Engineer: The target is an anti-sigma factor antagonist from Actinoplanes: MHGFPERVILDVGVRECGEDAVLISVAGEVDGDNCAELRSRLTGHDARHVTLDLDALTFIGSAGVRELLYCREVVEQLGGTLMISRAHENVRQILTLCGLTELLASPQYDRN

The starting binder is an antibody Fv: VH: EVQLVESGGGLVQPGGSLRLSCAASGFTRSNFWMHWVRQAPGKGLEWVARIISSTGDTRYADSVKGRFTISADTSKNTAYLQMNSLRAEDTAVYYCARIGAGRGELGVGLAYWGQGTLVTVSS VL: DIQMTQSPSSLSASVGDRVTITCRASQDISKNLLHYLAWYQQKPGKAPKLLIYWADELQSGVPSRFSGSGSGTDFTLTISSLQPEDFATYYCQQFRSFPLTFGQGTKVEIK

Backbone model:
């Protein structure tokens, strides 16, 4: 058996939707060890309106949640918005328990 | 390189008017928001006003409401502070300042400051 | 309005000392995981310089001897080993609600 890396794998895609909106897809897991990469991708654009597609995100820890909240506060200061378009129930529950239901565009029950 | 440059300060009589400018350069976003913060001689910092250029939303300290007007010209990346009915207590160095938002930055603290322009209100 | 009170108003310390400055808000300035507090350094004749935002996030280019902590109404700026260039006045600032407000400042003098 090949040695698998034991570190958490994070993959972030960014698609610009015109000059003022981006769609950011996040896959894998976000924790304290890789949240800096998430921060870099959340801010690596000029758009004020950010939509996160979290359909492939399996875990997000408190460090990752802080990054999402920082981004929301920054884009709102810019006159924009941060929304989550898709997320599995486990991620939605984490966001809800952290008091972050306003990031969710709508309830997502059976995504994939 | 990011720069904020204030101008327009000077000596004015009580009841007079001045218009301050804050020219911004080197920022990666075309929309901007700007704060004015002042500091009376030997005193601490006092927030004065803020504008969000994309929405035109403005906020003012109570001490300046009705007398000061913040505005912006996004085509010039410049914010303005029109100061009317000036009083002796408005004497201060006026700084423009901007949050650290943009590429690689997620701060809402005032990361960028100009060097200030002095306004003296005296008879 | 949220009043910000710093302690002490001034202090004198030697190079290498650990320095602690506190800041108290008159109202809770935290929401969820966010702490709406920043720290600034200002040297005579210069504009303020941002050190810390979100209570504990170090601004780019700021030396790691600076750190921030706290939540709710009580916050602390720590300089772990004071250097000669750290002579300055330090301000805390809340950005939870308008009007934005600063503490009265803490002057740090090097012996």
């Amino acid at each position: 058996m090949h040695g698998f890396p034991e570190r958490v794998i994070l993959d972030v895609g960014v698609r610009e939707c015109g000059e003022d909106a981006v769609l950011i897809s996040v896959a894998g897991e976000v924790d304290g060890d890789n949240c800096a990469e998430l921060r870099s991708r959340l801010t690596g654009h000029d758009a004020r309106h950010v939509t996160l597609d979290l359909d492939a995100l399996t875990f997000i820890g408190s460090a990752g949640v802080r990054e999402l909240l920082y981004c929301r506060e920054v884009v709102e200061q810019l006159g924009g918005t941060l929304m989550i378009s898709r997320a599995h129930e486990n991620v939605r529950q984490i966001l809800t328990l952290c008091g972050l239901t306003e990031l969710l565009a709508s309830p997502q029950y059976d995504r994939n | 390189e990011v720069q904020l440059v204030e101008s327009g300060g000077g000596l004015v009589q009580p009841g007079g008017s001045l218009r301050l400018s804050c020219a911004a350069s080197g920022f990666t976003r075309s929309n901007f928001w700007m704060h004015w913060v002042r500091q009376a001689p030997g005193k601490g910092l006092e927030w004065v006003a803020r504008i969000i250029s994309s929405t035109g939303d403005t906020r003012y300290a109570d001490s300046v409401k009705g007398r000061f007007t913040i505005s912006a010209d996004t085509s010039k990346n410049t914010a303005y502070l029109q100061m009317n009915s000036l009083r002796a207590e408005d004497t201060a160095v006026y700084y423009c300042a901007r949050i650290g938002a943009g590429r690689g930055e997620l701060g809402v603290g005032l990361a960028y400051w100009g060097q200030g322009t002095l306004v003296t209100v005296s008879s | 309005d949220i009043q910000m009170t710093q302690s002490p108003s001034s202090l004198s310390a030697s190079v290498g000392d650990r320095v602690t400055i506190t800041c108290r808000a008159s109202q809770d300035i935290s929401k969820n995981l966010l702490h709406y507090l920043a720290w600034y350094q200002q040297k005579p004749g210069k504009a303020p310089k941002l050190l810390i935002y979100w209570a504990d996030e170090l601004q780019s280019g700021v030396p790691s001897r600076f750190s921030g902590s706290g939540s709710g109404t009580d916050f602390t700026l720590t300089i772990s080993s004071l250097q000669p260039e750290d002579f300055a006045t330090y301000y805390c600032q809340q950005f939870r609600s308008f009007p934005l407000t600063f503490g009265q400042g803490t002057k740090v003098e090097i012996k």

Where does it sit?

Analyst: On a mostly helical face and its adjoining loops. Numbering runs sequentially along each chain, with H: and L: marking the binder's heavy and light chains and target residues unprefixed. CDR-H3 lies against T43, Y70, V74 and Q77, while the other heavy loops reach D46, R48 and L78. The light chain covers the helix from V65 to E73 and forms salt bridges with R39 and R66. All structures and outcomes here are computed predictions, and real binding may differ.

Engineer: What does H:L106P do to the starting design?

Analyst: It is predicted to destabilize the complex greatly. This CDR-H3 leucine nestles among R39, T43, Y70, C71 and V74, and the mutant has no reliable pose. Proline probably fills that space poorly and constrains the loop.

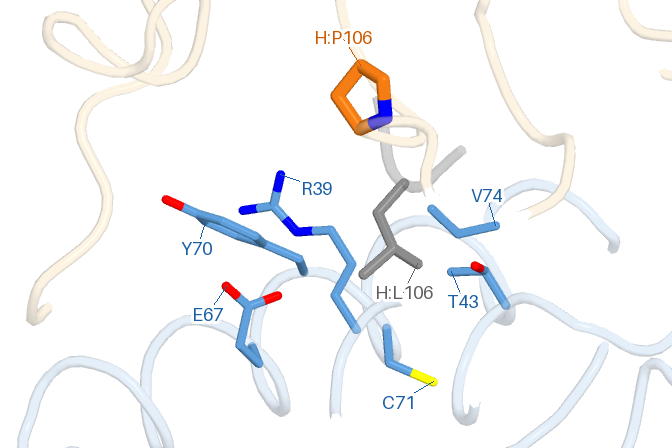
H:L106P, with the old side chain gray, the new one orange and target residues, including R39, Y70 and V74, blue. Dashes in these pictures mark polar contacts in a single prediction; the text goes by what most predictions agree on, which may be fewer bonds.

Engineer: And H:G104L, in the same loop?

Analyst: That ranks far lower. The glycine backbone hydrogen-bonds to T43, whereas with leucine the binder cannot be placed with confidence. Such a close approach may leave no room for a side chain.

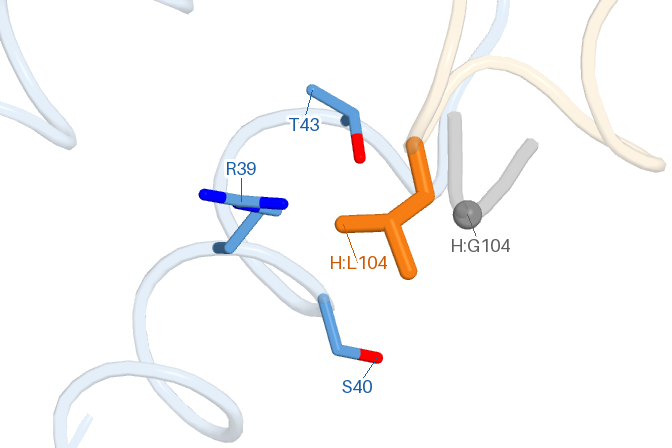
H:G104L beside target R39, S40 and T43.

Engineer: How about H:G107S/L:Y53F?

Analyst: It is predicted to bind better and becomes the parent, the design that further changes build on. The CDR-H3 glycine only grazes V74, as the framework tyrosine does R39, and neither replacement holds a steady contact. H:T55 gains packing against G79, but the contacts don't clearly explain the improvement.

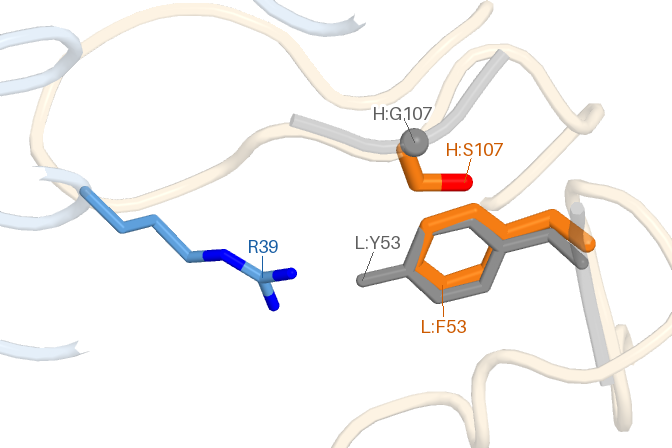
H:G107S/L:Y53F with target R39.

Engineer: What happens with H:L106W/L:L33S?

Analyst: Predicted binding diminishes sharply. In the parent, H:L106 sits between two helices and L:L33 of CDR-L1 rests on V65 and L69; the mutant's placement is uncertain. Tryptophan may be too bulky, or serine too small and polar, and the pair doesn't distinguish these.

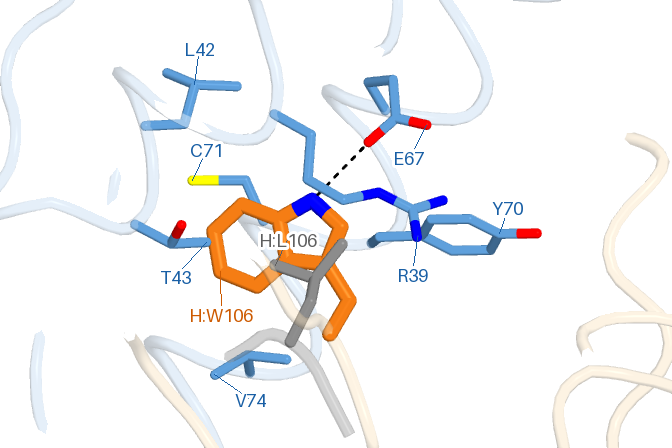
H:L106W among target R39, L42, T43, Y70 and V74.

Engineer: And H:R29P/L:Y36W?

Analyst: It ranks far below the parent, with no dependable pose. In the parent, H:R29 of CDR-H1 pairs with D20 and bonds to the D46 backbone, while L:Y36 of CDR-L1 hydrogen-bonds to E73. Proline lacks arginine's donors and tryptophan lacks the hydroxyl, so either could be responsible.

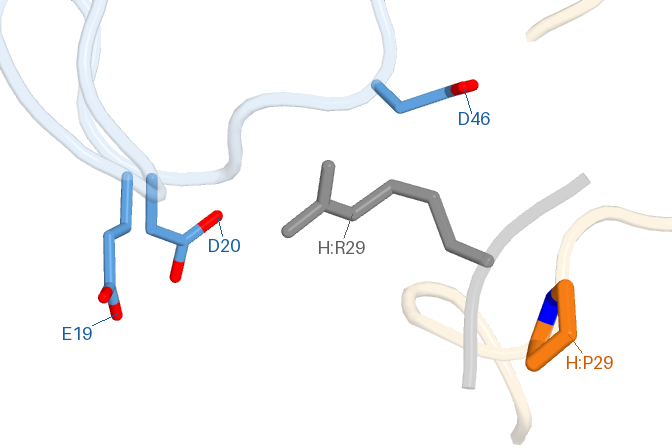
H:R29P near target E19, D20 and D46.

Engineer: What about H:W33A/H:E105Q?

Analyst: This is predicted to boost binding, and both changes carry forward. The CDR-H1 tryptophan leans on L78, whereas alanine just brushes Q77 and L78. Position H:105 hardly meets T43 either way. H:R29 gains contacts with H45 and L78, and H:S54 with R48, while some others go. Removing bulk may let the loops resettle, though removing the charge could also matter.

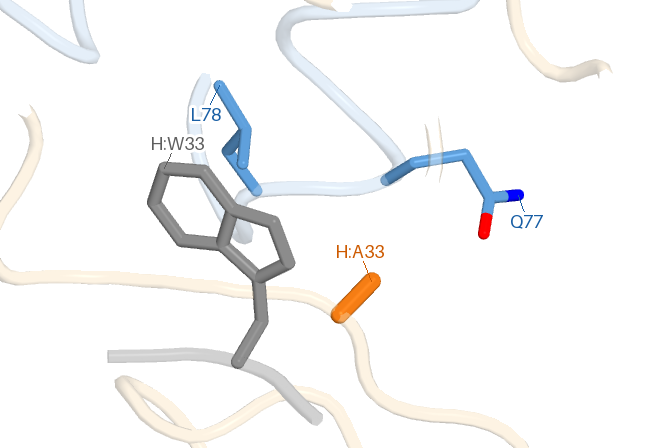
H:W33A beside target Q77 and L78.

Engineer: How does H:S107F/L:E57I fare?

Analyst: It is predicted to bind much worse. L:E57 in CDR-L2 makes a salt bridge with R39 and a hydrogen bond to Y70; isoleucine touches both but can form neither bond. Phenylalanine, like the serine, only skims V74, and neighboring H:L106 loses R39, L42 and Y70. Lost charge pairing and a disturbed CDR-H3 are both plausible causes.

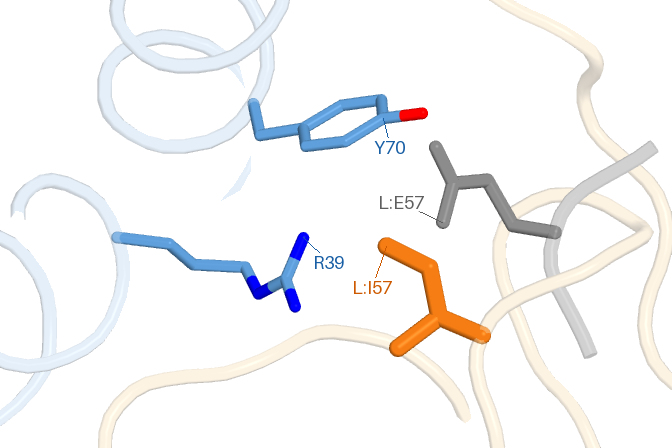
L:E57I with target R39 and Y70.

Engineer: And H:S54D/H:L106Q?

Analyst: The mutant ranks lower. In CDR-H2, aspartate gains a salt bridge with R48 but gives up serine's hydrogen bond to the L78 backbone. Glutamine keeps R39, T43 and Y70 while losing L42, C71 and V74, which suggests that a polar amide suits that greasy patch poorly.

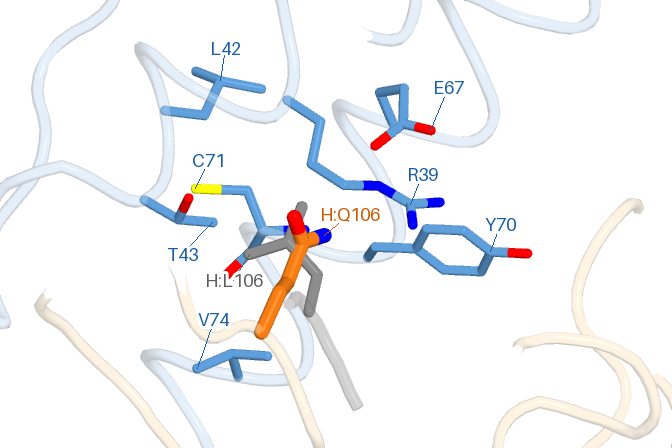
H:L106Q among target L42, Y70, C71 and V74.

Engineer: What does H:G102R do?

Analyst: It is predicted to diminish binding. The CDR-H3 glycine lightly touches T43, and arginine finds no lasting partner. H:R103 picks up G44 and H45, but H:L106 loses L42 and H:I52 loses Q77, so the loop may shift unfavorably.

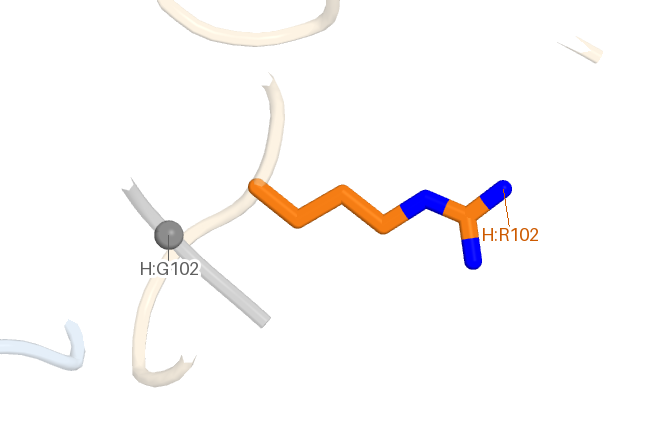
H:G102R, with the old binder laid onto the new pose and no target residue close enough to draw.

Engineer: And H:I99Y, also in CDR-H3?

Analyst: Binding is predicted to be worse. Tyrosine keeps isoleucine's packing against Q77 and adds a hydrogen bond to it. However, H:I52 loses Q77, H:G104 its bond to T43, and H:L106 its contact with L42. Accommodating the ring seems to cost more than the new bond returns.

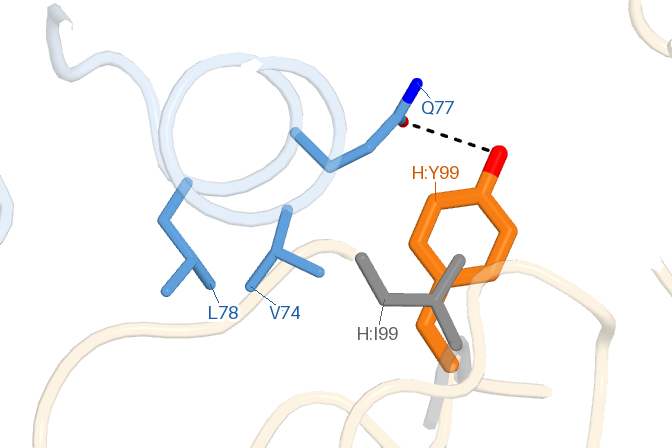
H:I99Y beside target V74, Q77 and L78.

Engineer: What about H:T28I/H:L106K?

Analyst: The pair is predicted to destabilize the complex. In CDR-H1, isoleucine loses threonine's marginal contact with D46. Lysine retains only R39 of the leucine's partners, plausibly because its charge fits badly in a nonpolar hollow beside an arginine, although its effect isn't isolated.

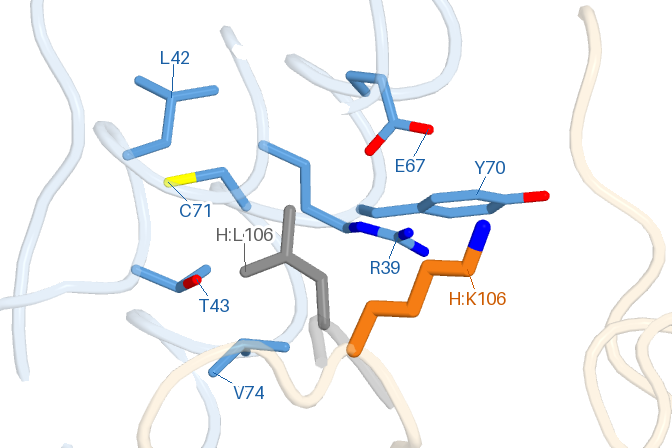
H:L106K among target R39, L42, Y70 and V74.

Engineer: How does H:I52S compare?

Analyst: It ranks much lower. This CDR-H2 isoleucine lies against Q77 and L78, while serine scarcely reaches Q77, and H:L106 also loses L42. The end of this helix appears to need a larger nonpolar cover.

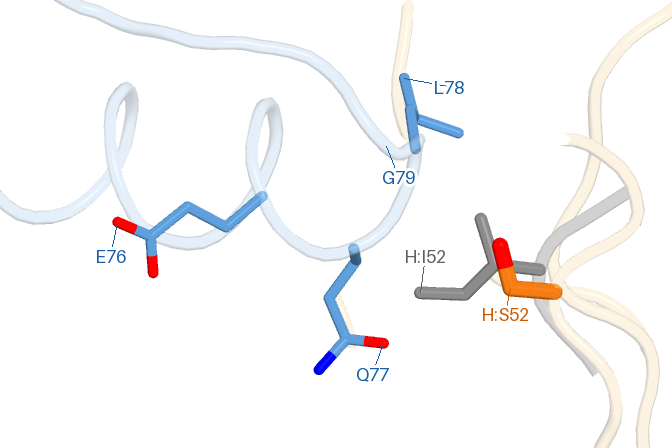
H:I52S near target E76, Q77, L78 and G79.

Engineer: And H:V108L?

Analyst: It is predicted to stabilize the complex and becomes the parent. In CDR-H3, leucine meets the same E73, V74 and Q77 as valine. Around it, H:A33 now contacts Q77, H:R50 hydrogen-bonds to Q77 and H:A101 reaches L78, though H:R29 loses its bond to D46. The longer side chain may seat the heavy chain more snugly.

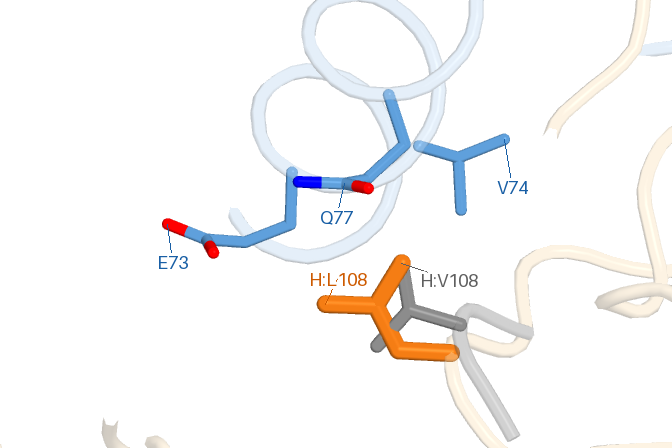
H:V108L against target E73, V74 and Q77.

Engineer: What happens with H:G102K?

Analyst: That mutant ranks lower. Glycine's faint contact with T43 disappears, as do the H:A33 contact with Q77 and the L:L33 backbone bond to R66. Together with the arginine result, this suggests that the position favors glycine's flexibility or disfavors a long, positive side chain.

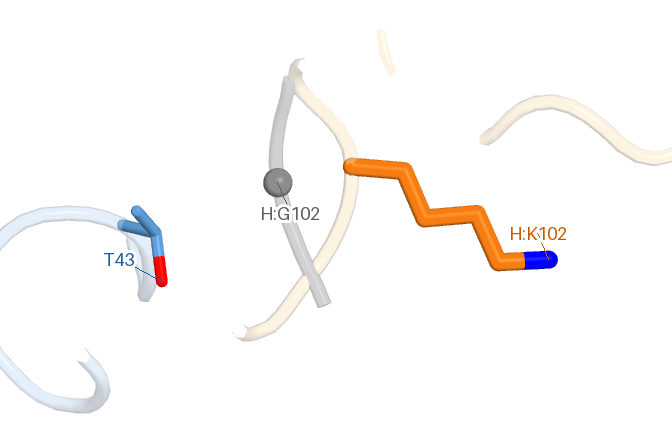
H:G102K near target T43.

Engineer: And H:S54W/L:W54K?

Analyst: Much worse binding is predicted. Tryptophan at H:54 still touches R48 but loses serine's hydrogen bonds to R48 and L78. In CDR-L2, lysine replaces a ring lying on Y70 and E73. It keeps Y70 and pairs with E67, yet sits near the positive R39 and R66. Lost bonds and repulsion could both contribute.

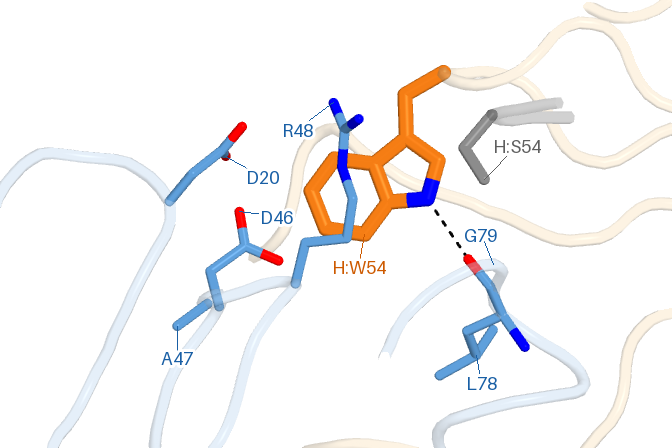
H:S54W near target D46, R48, L78 and G79.

Engineer: How about L:L34A/L:E57D?

Analyst: It ranks about level, so the parent stays. Alanine gives up most of leucine's packing along L69, Y70 and E73. Aspartate loses Y70 but preserves the R39 salt bridge. Set beside the isoleucine mutant, that hints that charge matters most at L:57, though both mutants carry a second change.

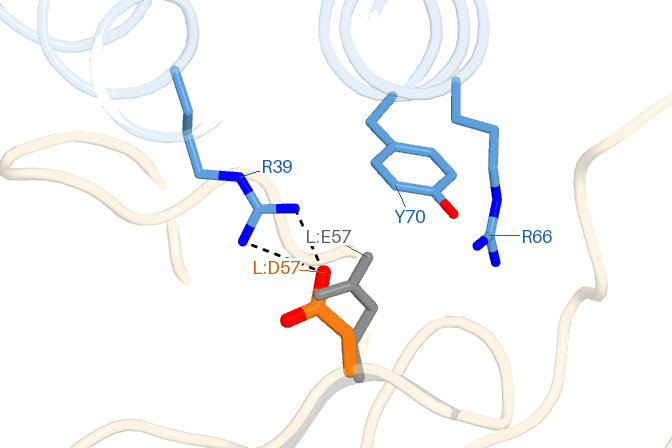
L:E57D with target R39, R66 and Y70.

Engineer: And H:R29E/L:D56N?

Analyst: Predicted binding is essentially unchanged, and the parent is kept. Glutamate loses arginine's contacts with H45 and L78 and merely grazes D46, while asparagine in CDR-L2 drops the R66 salt bridge. The contacts don't explain why this costs so little.

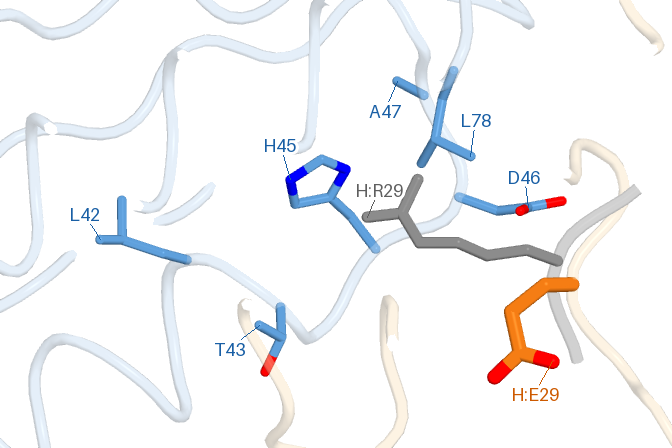
H:R29E near target H45, D46 and L78.

Engineer: Which design comes out best overall?

Analyst: The one carrying H:W33A/H:E105Q/H:G107S/H:V108L/L:Y53F, which ranks far higher than the start and has a confidently predicted interface: VH: EVQLVESGGGLVQPGGSLRLSCAASGFTRSNFAMHWVRQAPGKGLEWVARIISSTGDTRYADSVKGRFTISADTSKNTAYLQMNSLRAEDTAVYYCARIGAGRGQLSLGLAYWGQGTLVTVSS VL: DIQMTQSPSSLSASVGDRVTITCRASQDISKNLLHYLAWYQQKPGKAPKLLIFWADELQSGVPSRFSGSGSGTDFTLTISSLQPEDFATYYCQQFRSFPLTFGQGTKVEIK

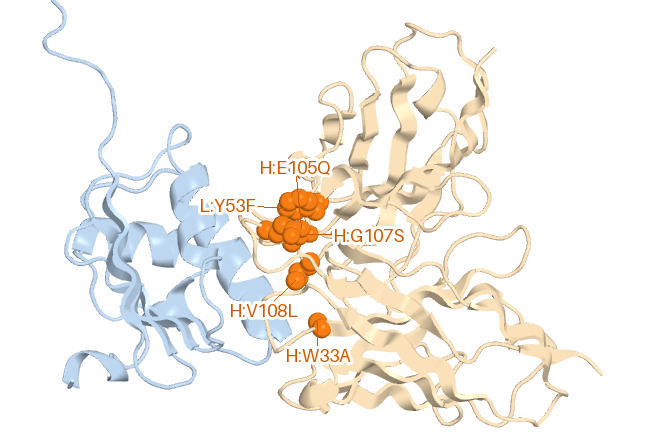
The whole final complex, with the target pale blue, the binder pale orange and side chains that differ from the start as orange spheres.

Engineer: So what does this target want from a binder?

Analyst: The predictions favor medium-sized aliphatic side chains against its helices: H:L106 among L42, Y70, C71 and V74, H:L108 along E73, V74 and Q77, and H:I52 over Q77 and L78. They also favor glycine at H:102 and H:104, near T43, and isoleucine over tyrosine at H:99.

Paired changes give less certain support to a small residue at H:33, serine at H:54 bonding to R48 and L78, tryptophan at L:54 over Y70, tyrosine at L:36 bonding to E73, and an acid at L:57 facing R39. H:29, L:34 and L:56 appear more tolerant.

The predictions argue against proline or polar residues at H:106, long side chains at those glycines, and positive charge near R39 and R66. A new hydrogen bond or salt bridge is not expected to help if the surrounding nonpolar packing is lost in making it.